# A nanobody against a gamma-glutamylcyclotransferase AIG2-like domain-containing protein

The target sequence was: MKKRYYIAYGSNLNIRQMRMRCPSARIIGTSEIPDYELLFKGSRTGSYLTIEPKKGSRVPVAAWEVTVEDEQALDRYEGFPTFYYKTEMKLPIKGIRSGRIRMRNTFVYIMHENRPFGVPSRFYMATCLEGYRSFGFDETYLLDAIKTSRRMSHERK

The starting nanobody was: QVQLQESGGGLVQPGGSLRLSCAASGFIISDYNLYWVRQAPEKGLEWVSTIDSDEDKTYYKDSVKGRFTVSRDNAKNTLYLQMNSLKPEDAAQYYCAAVPDDSPGRTMYRGQGTQVTVSS

The two are predicted to dock like this:
């Protein structure tokens, strides 16, 4: 079966959680998505990470090699296609051990943009922070996302 | 009691058509995103089609676009899948599922499935 490269920027940076959801998935490396910003959005019952275009910003990401079965599981977890949709991106992936950079065709889940801004639960935030620490990402990306989403939630109300 | 009941499966020749139904009881389908998924022997569940709770927007897996049509009748509390130009690779157990639209990863109701067999 043909494998694909999945880009995680949220709770699926958490290695323990990802292994539970996608037992066959394998960490490939890290990258950044240029000209996107990280945001918390969702519904009245919860807020989750997404990304939206923002010139000059970037989002740190991890790349996973996933099987067809893993991708089917991710689709269910993400509420694809109604909560999150999929799009493809060609990204330079820096290998975890080798440090070699290879351009890869990847896919990423993005929340539909009409969902409202909000604040995540403590549990969701802790899950994302653990993932950030595992990959050595700058945690201020998450803090800035909370600040932006709080500000945007108040301006809309 | 919450239930989803699929029906309309059967044996059909390649190029043929089937119409699947999914009757819901114990809840109102208009508040849910409704899914058709399928499973071939020794394979995982594969997403096929969705009709959402917001203006009945429809979504299809690329391999079924133009051949399959999802719809719902909220008055009858029933979801449908019209399958045209069926191919051997469409043979599978077909399930419907209902998922609230307020969170990713929410648990859904799912039926027992109906079998679609395409010649052989």
């Amino acid at each position: 079966m043909k494998k694909r490269y999945y880009i995680a920027y949220g709770s699926n940076l958490n290695i323990r959680q990802m292994r539970m959801r996608c037992p066959s998935a394998r960490i490939i490396g890290t990258s950044e998505i240029p000209d996107y910003e990280l945001l918390f959005k969702g519904s009245r019952t919860g807020s989750y990470l997404t990304i939206e275009p923002k010139k000059g910003s970037r989002v740190p990401v991890a790349a996973w090699e996933v099987t067809v079965e893993d991708e089917q599981a991710l689709d269910r977890y993400e509420g694809f296609p109604t909560f999150y949709y999929k799009t493809e991106m060609k990204l330079p992936i820096k290998g975890i051990r080798s440090g070699r950079i290879r351009m890869r065709n990847t896919f990423v889940y993005i929340m539909h943009e009409n969902r409202p801004f909000g604040v995540p639960s403590r549990f969701y935030m802790a899950t994302c922070l653990e993932g950030y620490r595992s990959f050595g990402f700058d945690e201020t990306y998450l803090l800035d996302a909370i600040k932006t989403s709080r500000r945007m939630s108040h301006e809309r109300k | 009691q919450v239930q989803l009941q699929e029906s309309g499966g059967g044996l059909v020749q390649p190029g043929g058509s089937l119409r699947l139904s999914c009757a819901a009881s114990g809840f109102i389908i208009s508040d849910y995103n409704l899914y058709w998924v399928r499973q071939a022997p020794e394979k995982g569940l594969e997403w096929v089609s969705t009709i959402d709770s917001d203006e009945d927007k429809t979504y299809y897996k690329d391999s079924v676009k133009g051949r399959f049509t999802v719809s719902r009748d909220n008055a009858k509390n029933t979801l449908y899948l019209q399958m045209n130009s069926l191919k051997p690779e469409d043979a599978a157990q077909y399930y419907c599922a209902a998922v609230p639209d307020d969170s990713p990863g929410r648990t859904m109701y799912r039926g027992q499935g109906t079998q679609v067999t395409v010649s052989s």

The site centred on a target loop bearing Phe80, Pro81, Thr82 and Phe83. The nanobody's framework and first two binding loops, CDR1 and CDR2, gathered around it, while CDR3 also reached the target's Ser43 and Thr45, strand residues Tyr48 and Tyr84, and helical Tyr77 and Glu78.

All structures and binding effects were computed, not measured. Each candidate carried replacements in the incumbent, the best nanobody so far, and was compared with it. Numbering is sequential along each chain and follows no antibody scheme.

## CDR1 and the target's central loop

The first candidate changed asparagine 33 to glutamine, at a CDR1 residue that lay against the target's Thr82 and hydrogen-bonded to it. The replacement made predicted binding much weaker. No reliable pose emerged, but the extra methylene may have carried the amide past its partner.

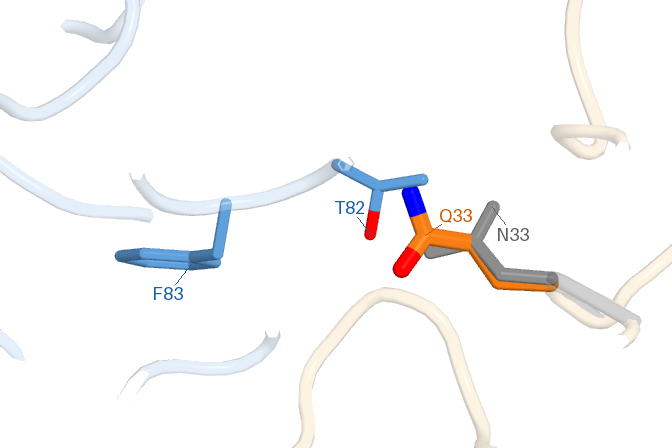
Asparagine 33 to glutamine, overlaid on the earlier pose near target Thr82 and Phe83, with the old side chain gray, the new one orange and target residues blue. Throughout, dashed lines are the polar contacts of just the one model drawn; only those that persist from model to model count as bonds in the text.

Tyrosine 35 to glycine removed a side chain that rested on the target's Pro81 and hydrogen-bonded to Thr82. When this was modelled, the complex was destabilized. Its geometry was uncertain; glycine plausibly left a gap and loosened the local backbone.

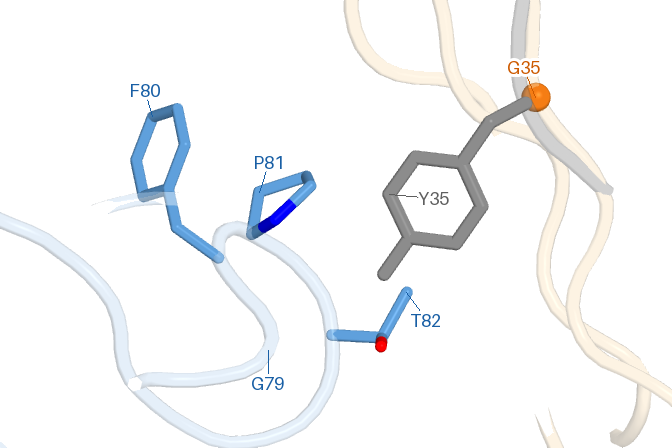
Tyrosine 35 to glycine, overlaid on the earlier pose beside target Gly79 to Thr82.

Asparagine 33 to histidine came with aspartate 52 to threonine in CDR2. Both old residues faced the target's Thr82, though Asp52 only grazed it. Here the pair lowered predicted binding. The nanobody could not be placed with confidence, and although a ring might have fitted poorly in place of a small amide, neither replacement was tested alone.

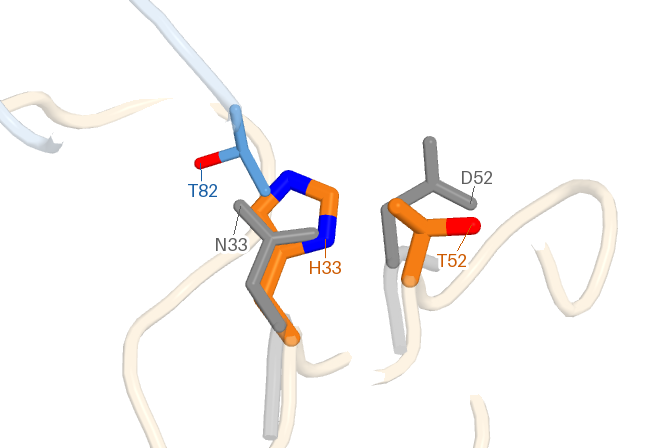
Asparagine 33 to histidine and aspartate 52 to threonine, with target Thr82.

## CDR3 and the aromatic patch

Proline 104 to valine altered the CDR3 residue nestled against the target's Tyr48, Glu78, Phe83 and Tyr84. It made computed binding much weaker, leaving no dependable pose. Both side chains are nonpolar, so valine's branching close to the backbone may have been the difficulty.

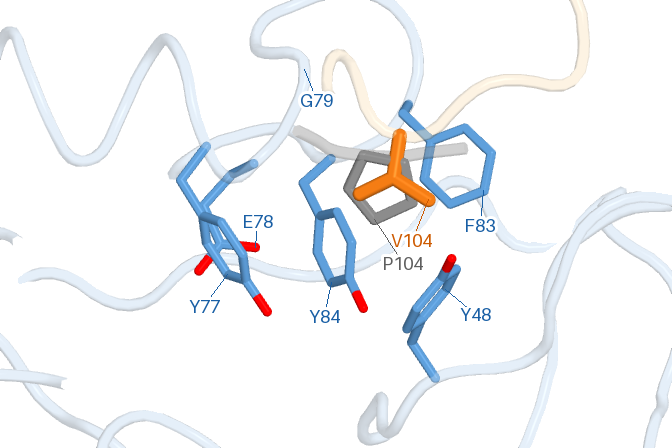
Proline 104 to valine among target Tyr48, Glu78, Phe83 and Tyr84.

The next candidate combined asparagine 33 to aspartate with serine 103 to proline. Asn33 had bonded to the target's Thr82, while Ser103 brushed its Thr45, Tyr48 and Phe83. When the pair was modelled, the complex was strongly destabilized. Without a trustworthy structure, the new charge and the restricted backbone both remained possible causes.

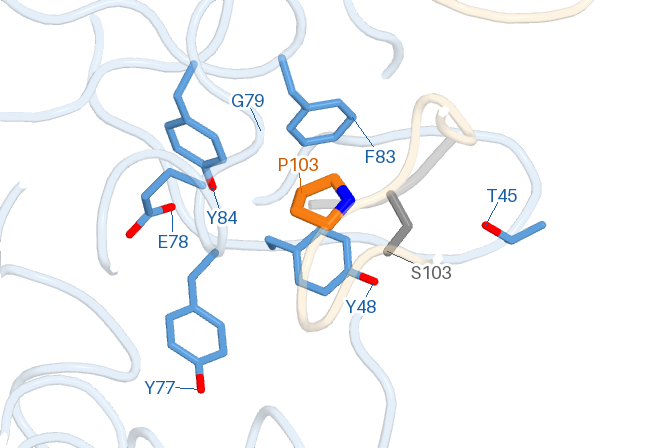
Serine 103 to proline near target Thr45, Tyr48 and Phe83.

Aspartate 101 to leucine was paired with aspartate 102 to glutamate. Asp101 had only slight contact with the target's Phe83 and Arg115, whereas Asp102 hydrogen-bonded to its Ser43 and Thr45 and leaned on the latter. Here the replacements sharply lowered predicted binding. New contacts could not be assigned; either the lost charge or the lengthened acid might have been responsible.

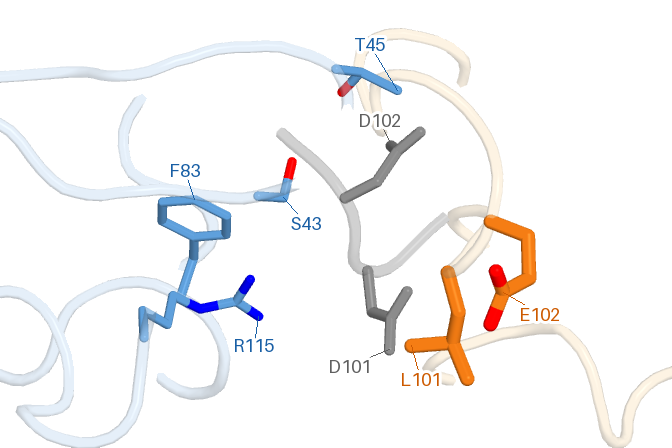
Aspartate 101 to leucine and aspartate 102 to glutamate, overlaid on the earlier pose with target Ser43, Thr45, Phe83 and Arg115.

Aspartate 101 to glutamine changed only the residue that skirted the target's Phe83 and Arg115. This made expected binding much weaker and gave no settled pose. Such light contacts hardly explained the loss, although attraction between a carboxylate and an arginine can matter without close packing.

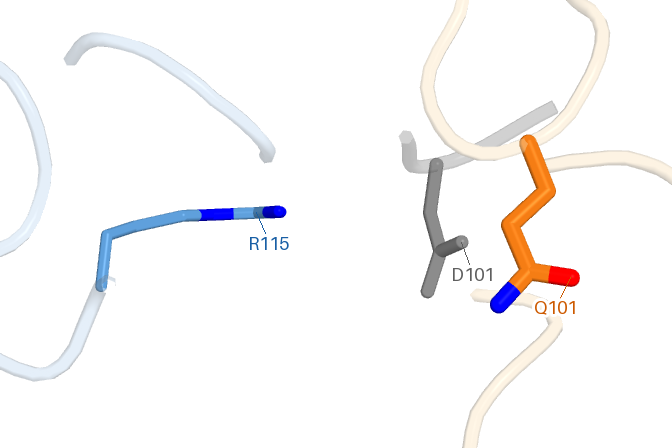
Aspartate 101 to glutamine beside target Arg115.

Proline 104 to lysine, still in the starting design, exchanged the ring that met the target's Tyr48, Glu78, Phe83 and Tyr84. When it was modelled, the complex was stabilized, and the candidate became the incumbent. Lys104 kept those contacts, added packing and a hydrogen bond with the target's Tyr77, and formed a salt bridge with Glu78. Its unbranched chain probably lay along the aromatic rings while delivering a positive charge to the acid.

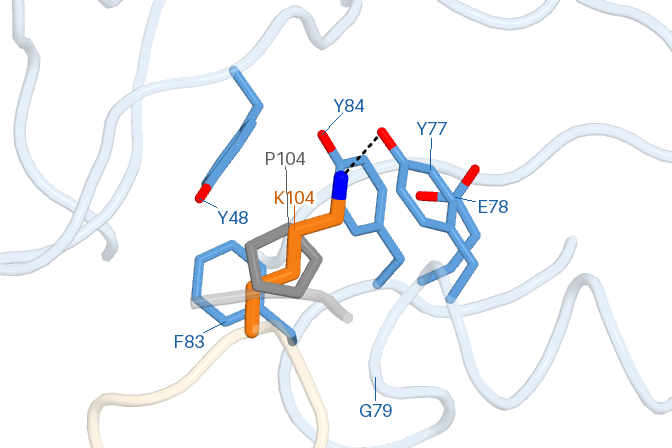
Proline 104 to lysine among target Tyr48, Tyr77, Glu78, Phe83 and Tyr84.

## Contacts around the target's Thr45 and Thr82

Aspartate 102 to serine shortened a residue joined to the target's Ser43 and Thr45 by backbone hydrogen bonds. Here the replacement greatly lowered predicted binding. No convincing arrangement was found, but aspartate's particular length and charge may have helped hold the two loops together.

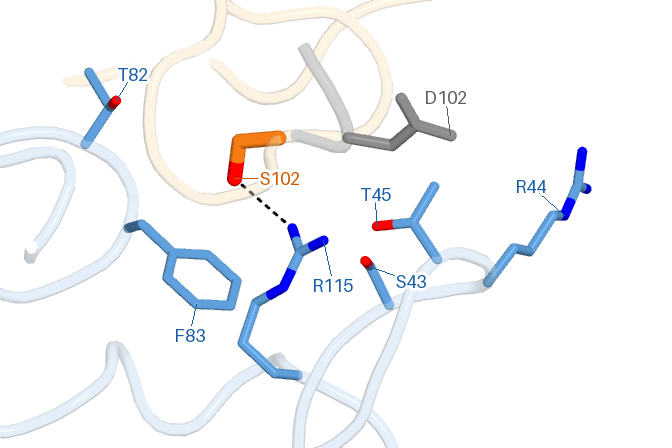
Aspartate 102 to serine near target Ser43, Arg44 and Thr45.

Tyrosine 35 to serine took away the ring on the target's Pro81 and the hydroxyl that reached Thr82. It made computed binding about the same, and the incumbent was retained. Ser35 still touched Pro81, but the nanobody shifted. Its Asn33 lost the hydrogen bond to Thr82, and its Thr50 and Tyr59 left Pro81. In exchange, framework Val37 met the target's Phe80 and Pro81, and framework Leu45 met Phe80, nonpolar contacts that probably offset the losses.

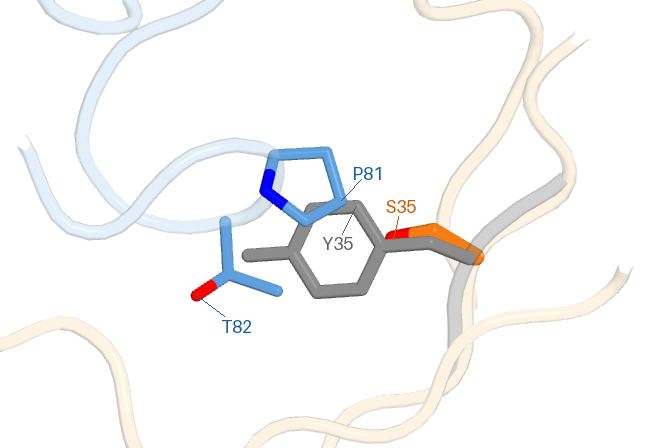
Tyrosine 35 to serine beside target Pro81 and Thr82, with the old binder overlaid on the new pose.

Tyrosine 59 to alanine was combined with aspartate 101 to asparagine. The CDR2 tyrosine had covered the target's Pro81 and Thr82, and the aspartate lay just within reach of its Arg115. When both replacements were modelled, the complex was severely destabilized and its pose doubtful. An aromatic surface and a negative charge had gone together, so their costs could not be separated.

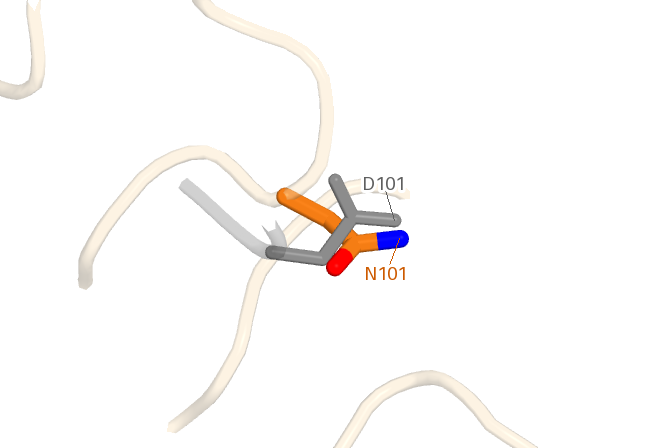
Aspartate 101 to asparagine, overlaid on the earlier pose, with no target residue near enough to draw.

## Along the CDR3 loop

Leucine 34 to methionine accompanied lysine 104 to arginine. Leu34 had no persistent target contact, while Lys104 joined the target's aromatic patch and Glu78. Here the pair raised predicted binding, and both were carried forward. Arg104 preserved lysine's interactions and added a hydrogen bond to the target's Tyr84 and a backbone-to-backbone bond with Gly79; Met34 made no lasting contact. The added bonds offered a possible explanation, but an indirect effect of methionine could not be excluded.

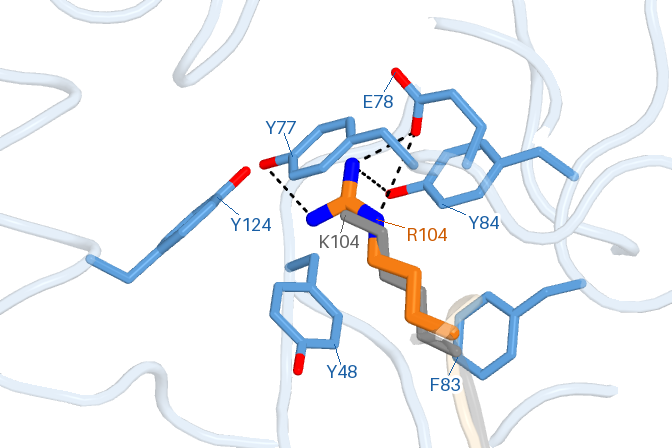
Lysine 104 to arginine among target Tyr48, Tyr77, Glu78, Phe83 and Tyr84.

Proline 100 to aspartate was joined by arginine 104 to proline. Pro100 had no stable partner on the target, whereas Arg104 held the network just described. The replacements made predicted binding stronger and gave a new incumbent. Pro104 rested on the target's Tyr48, Glu78 and Phe83 without arginine's polar bonds, and Asp100 found no regular partner. Elsewhere, the nanobody's Tyr35 gained a hydrogen bond to the backbone of the target's Gly79, and nanobody Asp101 formed a salt bridge with target Arg115. Together the replacements may have reshaped CDR3 so that other residues engaged better.

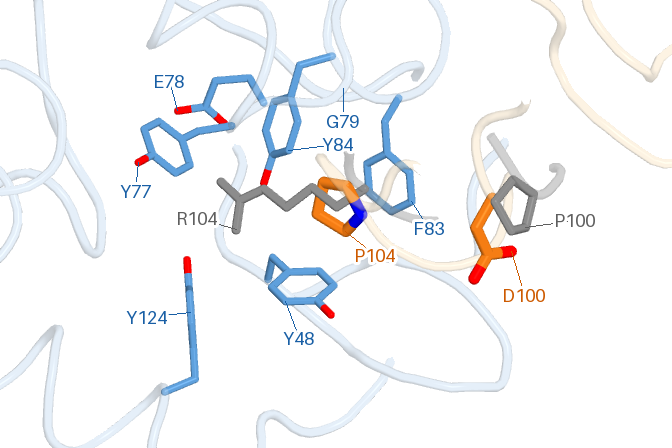
Arginine 104 to proline and proline 100 to aspartate, with target Tyr48, Glu78, Gly79 and Phe83.

Serine 103 to valine altered a residue in glancing contact with the target's Tyr48 and Phe83. When it was modelled, the complex was stabilized, and this candidate took over as incumbent. Val103 only skimmed the target's Thr45, Tyr48 and Phe83, and the nanobody's Pro104 lost contact with Glu78. The contacts did not explain the gain, though valine may have stiffened the loop or better suited its aromatic surroundings.

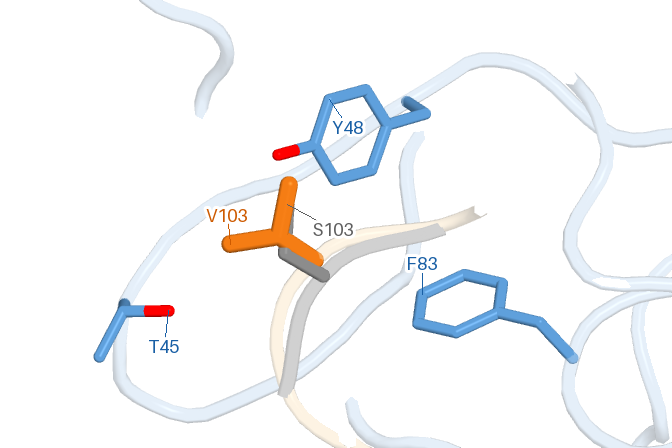
Serine 103 to valine near target Thr45, Tyr48 and Phe83.

## The CDR2 flank

Tyrosine 59 to arginine exchanged the ring lying on the target's Pro81 and Thr82 for a flexible, charged chain. Here the replacement steeply lowered predicted binding, and the incumbent stood. No credible pose remained. Aromatic faces pack well against proline, an interaction that arginine probably could not reproduce.

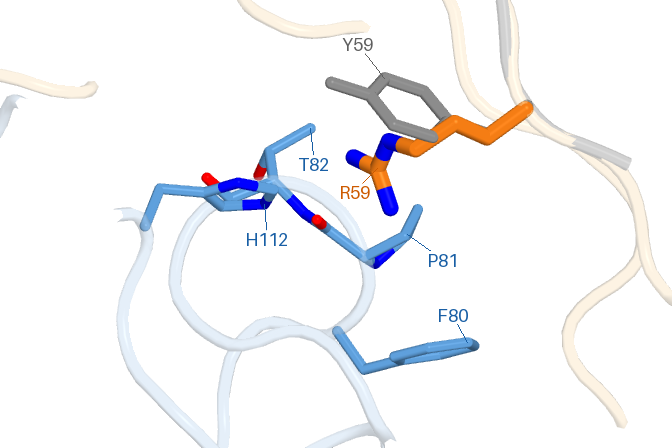
Tyrosine 59 to arginine, overlaid on the earlier pose with target Phe80, Pro81, Thr82 and His112.

## The interface as a whole

The best candidate carried leucine 34 to methionine, proline 100 to aspartate and serine 103 to valine, with proline again at position 104. Its interface was modelled with confidence, and its predicted binding was far better than that of the start.

Its sequence was: QVQLQESGGGLVQPGGSLRLSCAASGFIISDYNMYWVRQAPEKGLEWVSTIDSDEDKTYYKDSVKGRFTVSRDNAKNTLYLQMNSLKPEDAAQYYCAAVDDDVPGRTMYRGQGTQVTVSS

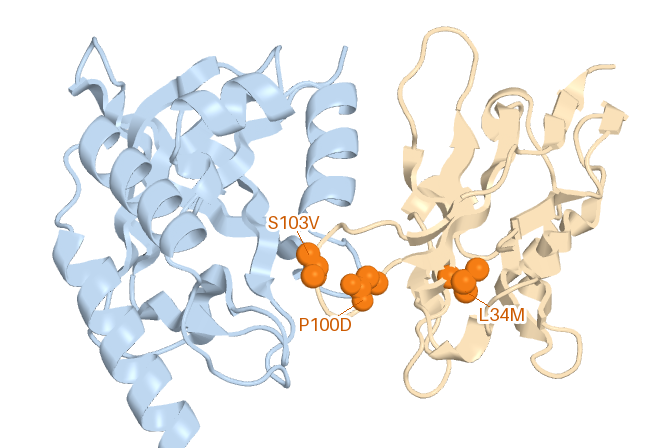
The whole final complex, with the target pale blue, the binder pale orange and side chains differing from the start as orange spheres.

The predictions favored a binder that enclosed the target's Phe80, Pro81 and Thr82 with aromatic Tyr35, Trp47 and Tyr59, supported by Thr50 and the short amide of Asn33. In CDR3 they favored aspartates at 101 and 102, facing the target's Arg115 and its Ser43 and Thr45 respectively, and valine over serine at 103. Binder position 104 needed to fit the aromatic patch, either as a long cation reaching the target's Glu78 or, in the best design, as proline accompanied by Asp100.

Single replacements to avoid in the binder were glutamine at 33 or 101, glycine at 35, arginine at 59, serine at 102 and valine at 104. Serine at 35 was tolerated with a shifted pose, but every candidate that altered the nanobody's Asn33, Tyr59, Asp101 or Asp102 was predicted to bind more weakly.